Interviewer: How does the starting nanobody sit on its target, the ribonuclease VapC from Actinomycetota?

Target: MTVVVDSGFVLALARRRDPRHAEAVGILAELDEDLVTSPLALADLDRSVADALGDEARHAVWRDFERGAYAVRWWADALKETLAIAGDHPGLGLATASLVALAGRVNTRRVATFDEQFRTLTTPDGEAFVVLPADR

Starting design: QWQLVESGGGLVQAGGSLRLSCTASGFTVSDAWIGWYRQTAGNEREWVAFIYGDRSASYADSVKGRFTISRDNAKNTVYLQMNSLKPEDTAVYYCAARLFGRALFSWGQGTPVTVSS

Folding the sequences together gives this model.
């Protein structure tokens, strides 16, 4: 089983002083699923960490990804699927669209995020997301 | 293939201290999310303290300021220093790890802690 994570969730894990840090750690501590994200979400995360915490913190996050704390998935049709989803949802953004595509690719409804958009989005198969930690 | 072994539990009076140890084999503790959990009879396990890589440790609100998690990479061991113990801290304490984004929580047998008033 797999859980898709977005940049906001990973940032909350990385930043001890984030007001959502305890919730994010609590979810991580209870999950029995693999954690997966997209390269586009990683790019968003890198920018967010640099802006919020500076270069030393971003290098620490790079080491986490190098050590495999999260699986990063990009498959042959990933861009095509992402752009189709983004085209159907104006204003969504490519990073979030890539996570919707990824959820379809790895066949999961479960997403770890603080982004409220996932409450109204569906998977590519038309199913509602299970949004963690909110939907515990 | 890989294991976690808890030790250091026992009986202690309120206000006392204990240090729990979690020794890993088959993987390096600095490569994992590794943490302490506790469970009282009839309740689900709750996380207590968590450590990963180069990051600062994280604690549940109920133990902040009293418990300290630390890591000794040379011994491949994670410790939980428990100070100012209260009867409410009585539980079986477990360590567990998440490796490489994988949902491979390896649970030890647990180490019982009893805090008498």
């Amino acid at each position: 089983m797999t859980v898709v994570v977005d940049s906001g969730f990973v940032l909350a894990l990385a930043r001890r002083r984030d007001p959502r840090h305890a919730e994010a750690v609590g979810i991580l501590a209870e999950l029995d699923e693999d954690l997966v994200t997209s390269p586009l979400a990683l790019a968003d995360l890198d920018r967010s960490v640099a802006d919020a915490l500076g270069d030393e913190a971003r290098h620490a996050v790079w080491r986490d990804f190098e050590r495999g704390a999260y699986a990063v998935r990009w498959w042959a049709d990933a861009l095509k699927e992402t752009l189709a989803i983004a085209g159907d949802h104006p204003g969504l953004g490519l990073a979030t669209a890539s996570l919707v595509a990824l959820a379809g690719r790895v066949n999961t409804r479960r997403v770890a995020t603080f982004d409220e958009q996932f409450r109204t989005l569906t998977t590519p198969d038309g199913e509602a997301f299970v949004v963690l930690p909110a939907d515990r | 293939q890989w294991q976690l072994v808890e030790s250091g539990g026992g009986l202690v009076q309120a206000g006392g201290s204990l240090r729990l140890s979690c020794t890993a084999s088959g993987f390096t503790v600095s490569d994992a999310w590794i943490g302490w959990y506790r469970q009282t009879a009839g309740n689900e396990r709750e996380w207590v303290a968590f450590i990963y890589g180069d990051r600062s440790a994280s604690y549940a609100d109920s133990v902040k300021g009293r418990f300290t998690i630390s890591r000794d990479n040379a011994k491949n061991t994670v410790y939980l220093q428990m100070n100012s113990l209260k009867p409410e801290d009585t539980a079986v304490y477990y360590c567990a790890a998440r490796l490489f984004g994988r949902a491979l929580f390896s649970w030890g047998q647990g180490t019982p802690v009893t805090v008498s008033s």

Designer: Its framework and CDR2 lie against the target helix running from His21 to Ala29, while CDR3 follows target Leu31 to Asp34 and reaches Arg67 and Gly68. Numbering is sequential along each chain, not an antibody scheme. Every structure and outcome here is predicted, and none is measured.

Interviewer: With that as the reference, what do L104G and F105W do?

Designer: In CDR3, Leu104 has no consistent contact and Phe105 rests on target Ala29. Predicted binding is improved, and this design becomes the reference. Gly104 forms a backbone hydrogen bond with target Asp32, while Trp105 covers target Leu28 and Ala29 and bonds to the backbone there and at Leu31. Glycine's flexibility and the indole NH, which phenylalanine lacks, may both help.

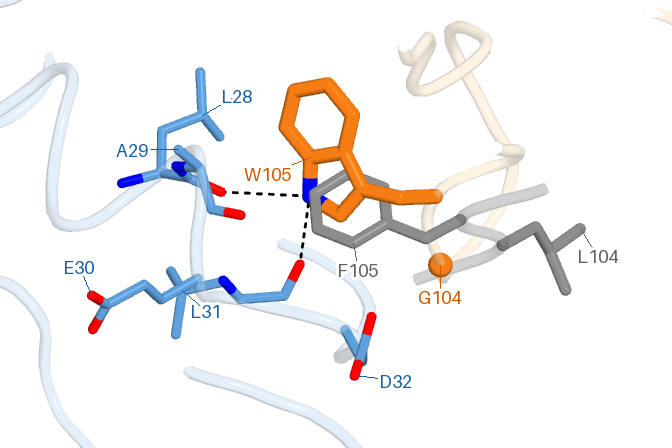
L104G and F105W beside target Leu28 to Asp32, with old side chains gray, new ones orange and target residues blue. The close-ups each come from a single predicted structure, whose polar contacts are dashed; the description keeps to bonds found in a majority of the models.

Interviewer: What about W33M with A103S?

Designer: Trp33 in CDR1 lies against target Leu28, Leu35, Ala69 and Tyr70, and Ala103 in CDR3 against target Glu33 and Asp34. Predicted affinity decreases. Met33 reaches only Leu28, and Ser103 keeps a backbone bond to Asp34 but loses the packing. A slender chain probably covers this hydrophobic patch poorly, though either mutation could be responsible.

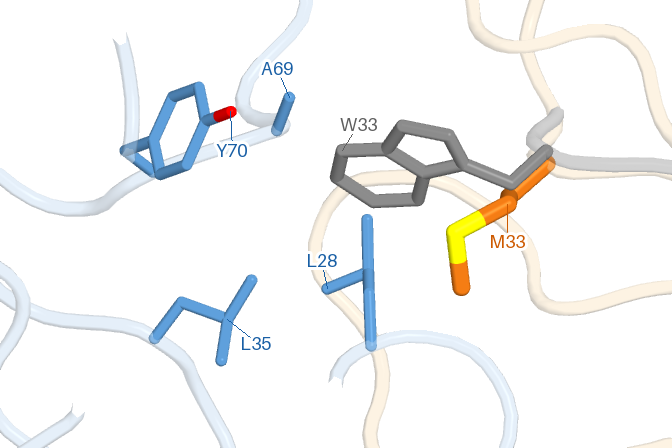
W33M with target Leu28, Leu35, Ala69 and Tyr70.

Interviewer: And D31W with G53E?

Designer: Asp31 in CDR1 forms a salt bridge with target Arg67, and Gly53 in CDR2 grazes target Asp64 and Arg67. This design is expected to be a weaker binder. Trp31 leans on Arg67 and Glu53 pairs with target Arg63 and Arg67, but binder Asp54 and Arg55 lose their salt bridges. The new charge pairs apparently fail to repay those lost.

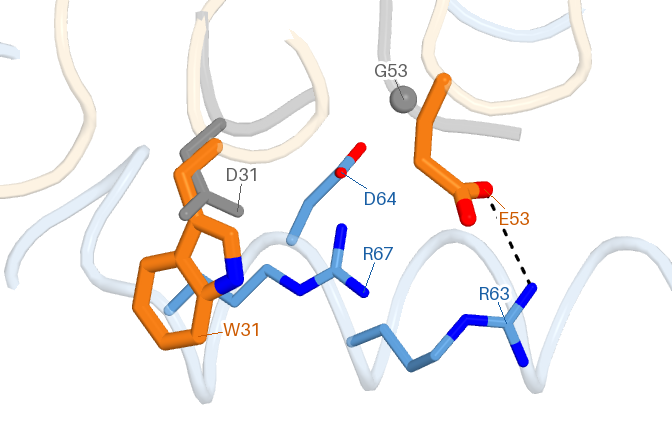
D31W and G53E with target Arg63, Asp64 and Arg67.

Interviewer: What happens with R98W?

Designer: Arg98 in CDR3 hydrogen-bonds to the backbone of target Leu31 and Glu33. Replacing it reduces predicted binding. Trp98 sits against target Leu28, Leu31 and Leu35, but those bonds disappear, along with others from binder Ala103, Gly104 and Trp105. Arginine seems to hold CDR3 in register in a way that hydrophobic bulk cannot.

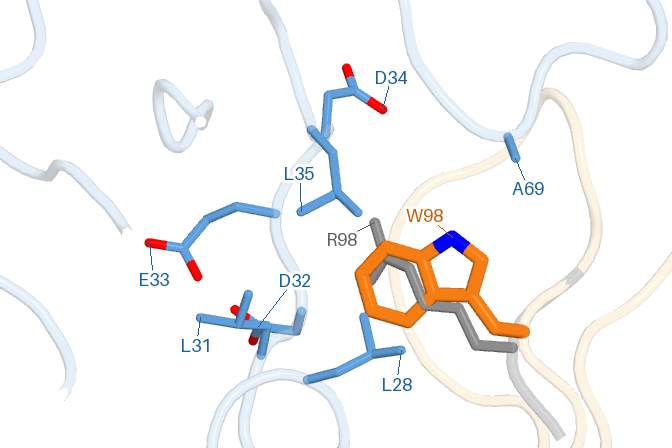
R98W with target Leu28, Leu31 to Leu35, and Ala69.

Interviewer: How does F50L compare?

Designer: Phe50 in CDR2 touches target Val25. Predicted binding is essentially unchanged, so the reference stays. Leu50 keeps that contact, suggesting that a hydrophobic side chain suffices without a ring.

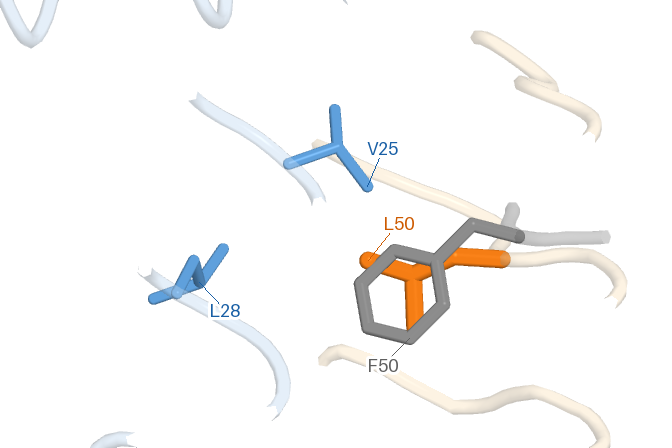
F50L with target Val25 and Leu28.

Interviewer: And G101P?

Designer: Gly101 in CDR3 bonds backbone to backbone with target Gly68. Predicted affinity is about the same, and glycine is retained. Proline, lacking an amide hydrogen, loses the bond and only brushes target Arg67 and Gly68. New contacts elsewhere, including binder Ser56 with target Arg16, may compensate.

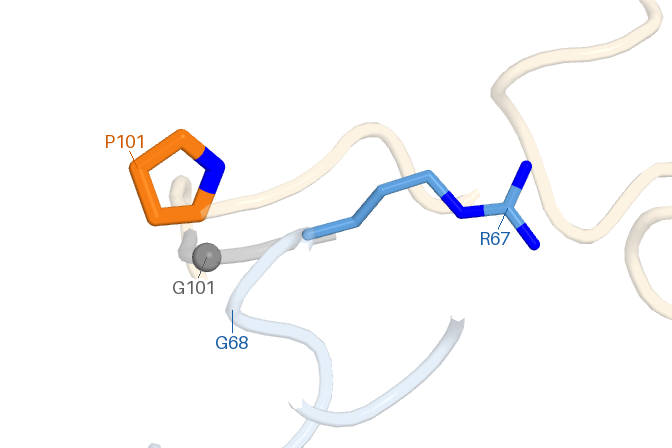
G101P with target Arg67 and Gly68.

Interviewer: What does S58F do?

Designer: Ser58 in CDR2 nestles against target His21 and hydrogen-bonds to it. Predicted affinity decreases sharply. Phe58 touches target His21 and Val25 but cannot make that bond, and its ring is probably too large for the space.

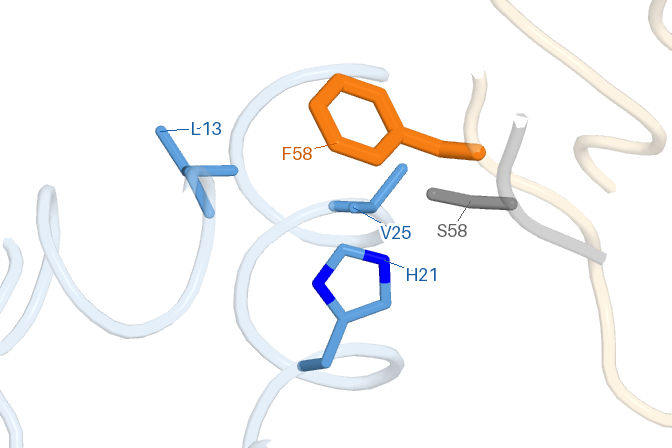
S58F with target Leu13, His21 and Val25.

Interviewer: What about F100L?

Designer: Phe100 in CDR3 lies on target Arg67 and Ala69. The result is expected to be a weaker binder. Leu100 touches the same residues, so the contacts alone do not explain why.

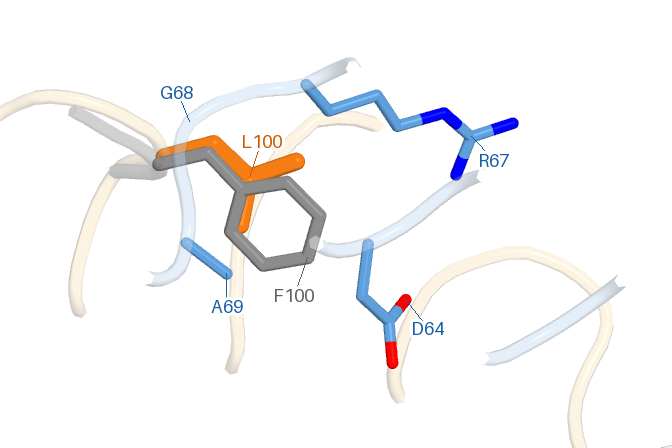
F100L with target Asp64 and Arg67 to Ala69.

Interviewer: And F100W together with D31Y?

Designer: Both original residues meet target Arg67, Phe100 by packing and Asp31 by charge. Predicted binding is reduced. Trp100 extends to target Asp64, while Tyr31 rests on Arg67 without a salt bridge. Both designs that remove Asp31 fall behind, hinting that its charge matters, although neither isolates it.

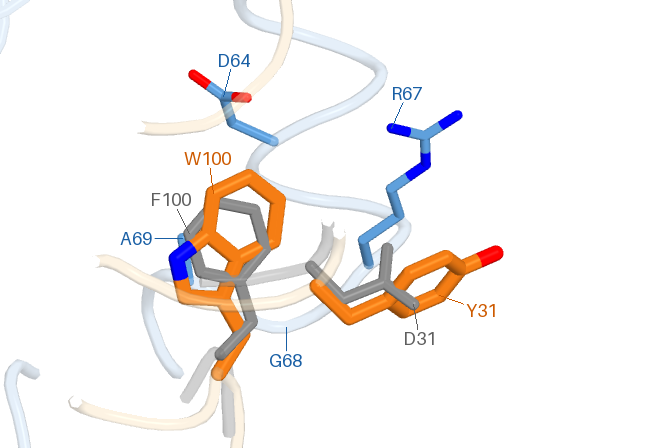
D31Y and F100W with target Asp64 and Arg67 to Ala69.

Interviewer: How does Y52F fare?

Designer: Tyr52 in CDR2 hydrogen-bonds to the backbone of target Leu13. Predicted affinity increases, making this the new reference. Phe52 only skims target Val25 and Leu28, but binder Trp47 and Phe50 now reach target Ala29, and the backbone of binder Ser30 bonds to target Arg67. Removing the hydroxyl may let the surrounding surface settle closer.

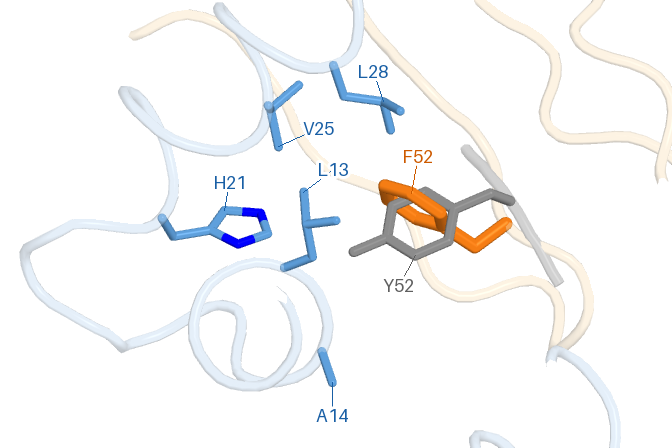
Y52F with target Leu13, His21, Val25 and Leu28.

Interviewer: What follows from W33H with R98L?

Designer: Binder Trp33 covers target Leu28, Ala69 and Tyr70, and Arg98 holds the target backbone at Leu31 and Glu33. Predicted binding is greatly reduced. The nanobody cannot be placed reliably, so no new contacts can be described. Losing a broad ring and a hydrogen-bond donor together plausibly removes two anchors.

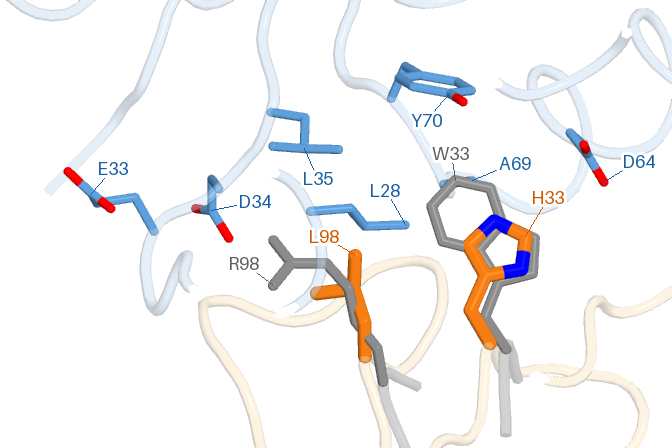
W33H and R98L with target Leu28, Glu33 to Leu35, Ala69 and Tyr70.

Interviewer: And S56Y with R98S?

Designer: Ser56 in CDR2 bonds to target Arg16, while Arg98 has those same backbone partners. This is expected to be a much weaker binder. Tyr56 rests on target Ala14, Ser98 finds no lasting partner, and binder Tyr37 and Gly104 lose their bonds to the target backbone. Serine is probably too short to replace arginine, though S56Y may share the blame.

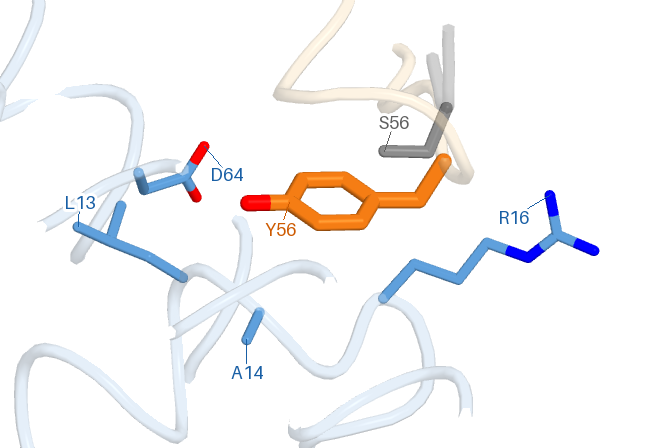
S56Y with target Leu13, Ala14, Arg16 and Asp64.

Interviewer: What about G53A with R55G?

Designer: Neither CDR2 residue contacts the target consistently in the current reference. Predicted binding is improved, and both mutations carry forward. Ala53 just grazes target Asp64, Gly55 stays clear, and binder Phe100 gains contact with Asp64. These contacts explain little; a change in the loop's preferred shape is one possibility.

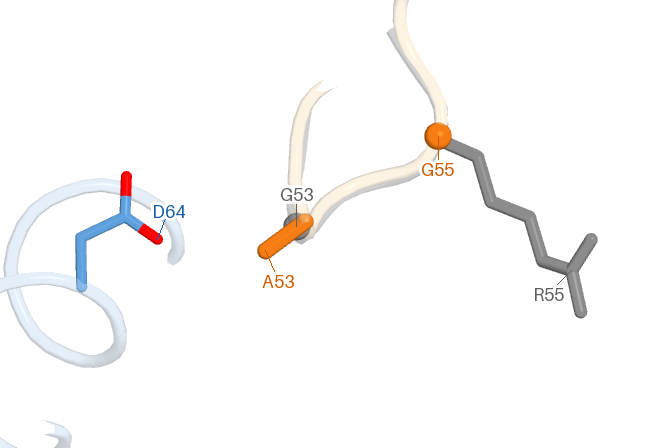
G53A and R55G with target Asp64.

Interviewer: What does W105Q do?

Designer: Binder Trp105 covers target Leu28 and Ala29 and bonds to the backbone of Leu28 and Leu31. Predicted affinity decreases. Gln105 hardly reaches target Leu31 and Asp32. Glutamine can also donate hydrogen bonds, so tryptophan's advantage likely lies in presenting its donor on a broad, rigid ring.

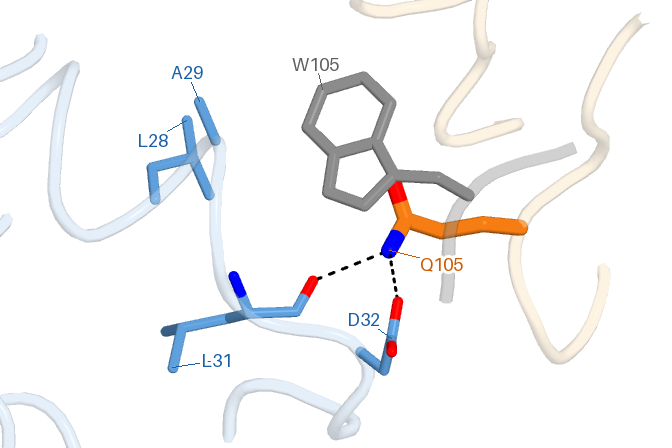
W105Q with target Leu28, Ala29, Leu31 and Asp32.

Interviewer: And S58R with G104V?

Designer: Binder Ser58 bonds to target His21, and Gly104 to the backbone of target Asp32. There is a large decrease in predicted affinity. Arg58 still bonds to His21 and spreads onto target Arg16 and Val25, while Val104 loses its backbone bond. Crowding at the first site or a constrained backbone at the second could be responsible.

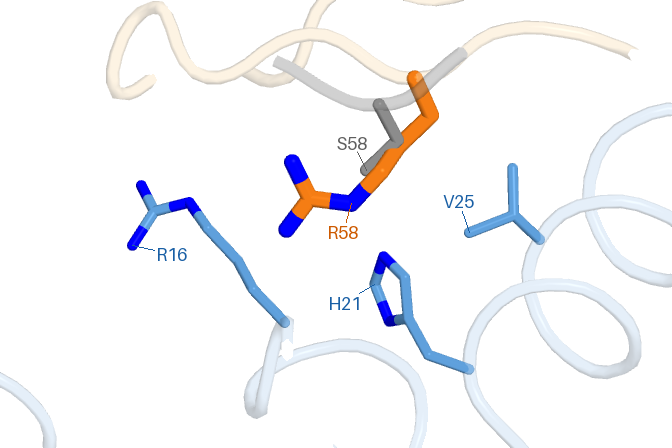
S58R with target Arg16, His21 and Val25.

Interviewer: How do W33Y and D54E compare?

Designer: Binder Trp33 spans target Leu28, Leu35, Ala69 and Tyr70, and Asp54 in CDR2 touches target Ala60. Predicted binding is roughly unchanged, so the reference stands. Glu54 still meets Ala60. Tyr33 keeps Leu28 and Ala69 and adds a hydrogen bond to target Asp64, which may offset its narrower coverage.

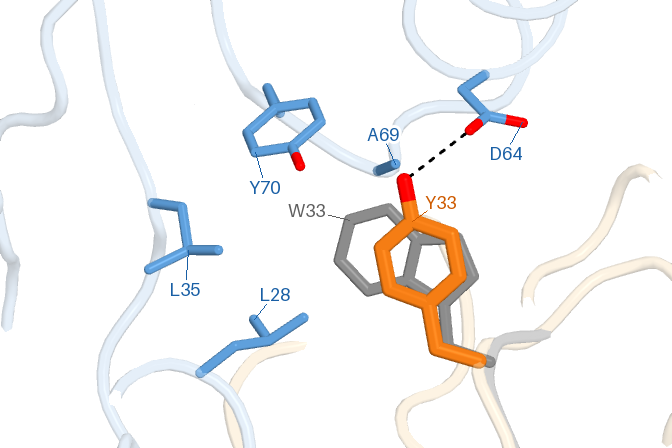
W33Y with target Leu28, Leu35, Asp64, Ala69 and Tyr70.

Interviewer: Which design ranks highest overall?

Designer: The one carrying Y52F, G53A, R55G, L104G and F105W. It is expected to be a much stronger binder than the start, and its interface is confidently predicted.

Its sequence is: QWQLVESGGGLVQAGGSLRLSCTASGFTVSDAWIGWYRQTAGNEREWVAFIFADGSASYADSVKGRFTISRDNAKNTVYLQMNSLKPEDTAVYYCAARLFGRAGWSWGQGTPVTVSS

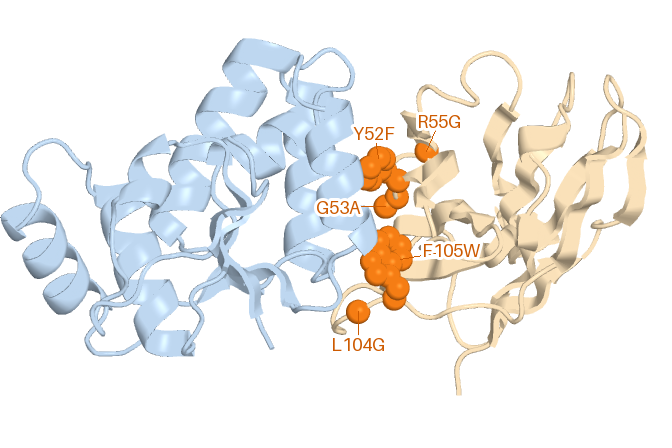
The whole final complex, with the target pale blue, the binder pale orange and side chains that differ from the start as orange spheres.

Interviewer: What does this target want from a binder?

Designer: The predictions favor hydrogen bonds to the target backbone from Leu28 to Glu33, supplied by binder Arg98, Gly104 and Trp105. They also favor a large aromatic residue at binder position 33 over target Leu28 and Ala69, Phe100 and probably Asp31 beside target Arg67, and a small, polar Ser58 against target His21. Elsewhere in CDR2, they prefer phenylalanine to tyrosine at 52 and favor Ala53 paired with Gly55. Leucine at 50 and proline at 101 are tolerated.

They disfavor replacing binder Arg98, shrinking Phe100 or Trp105, and adding bulk at 58. Touching more of the target is not enough: at 58 and 98, trading hydrogen bonds for extra hydrophobic contact reduces predicted binding.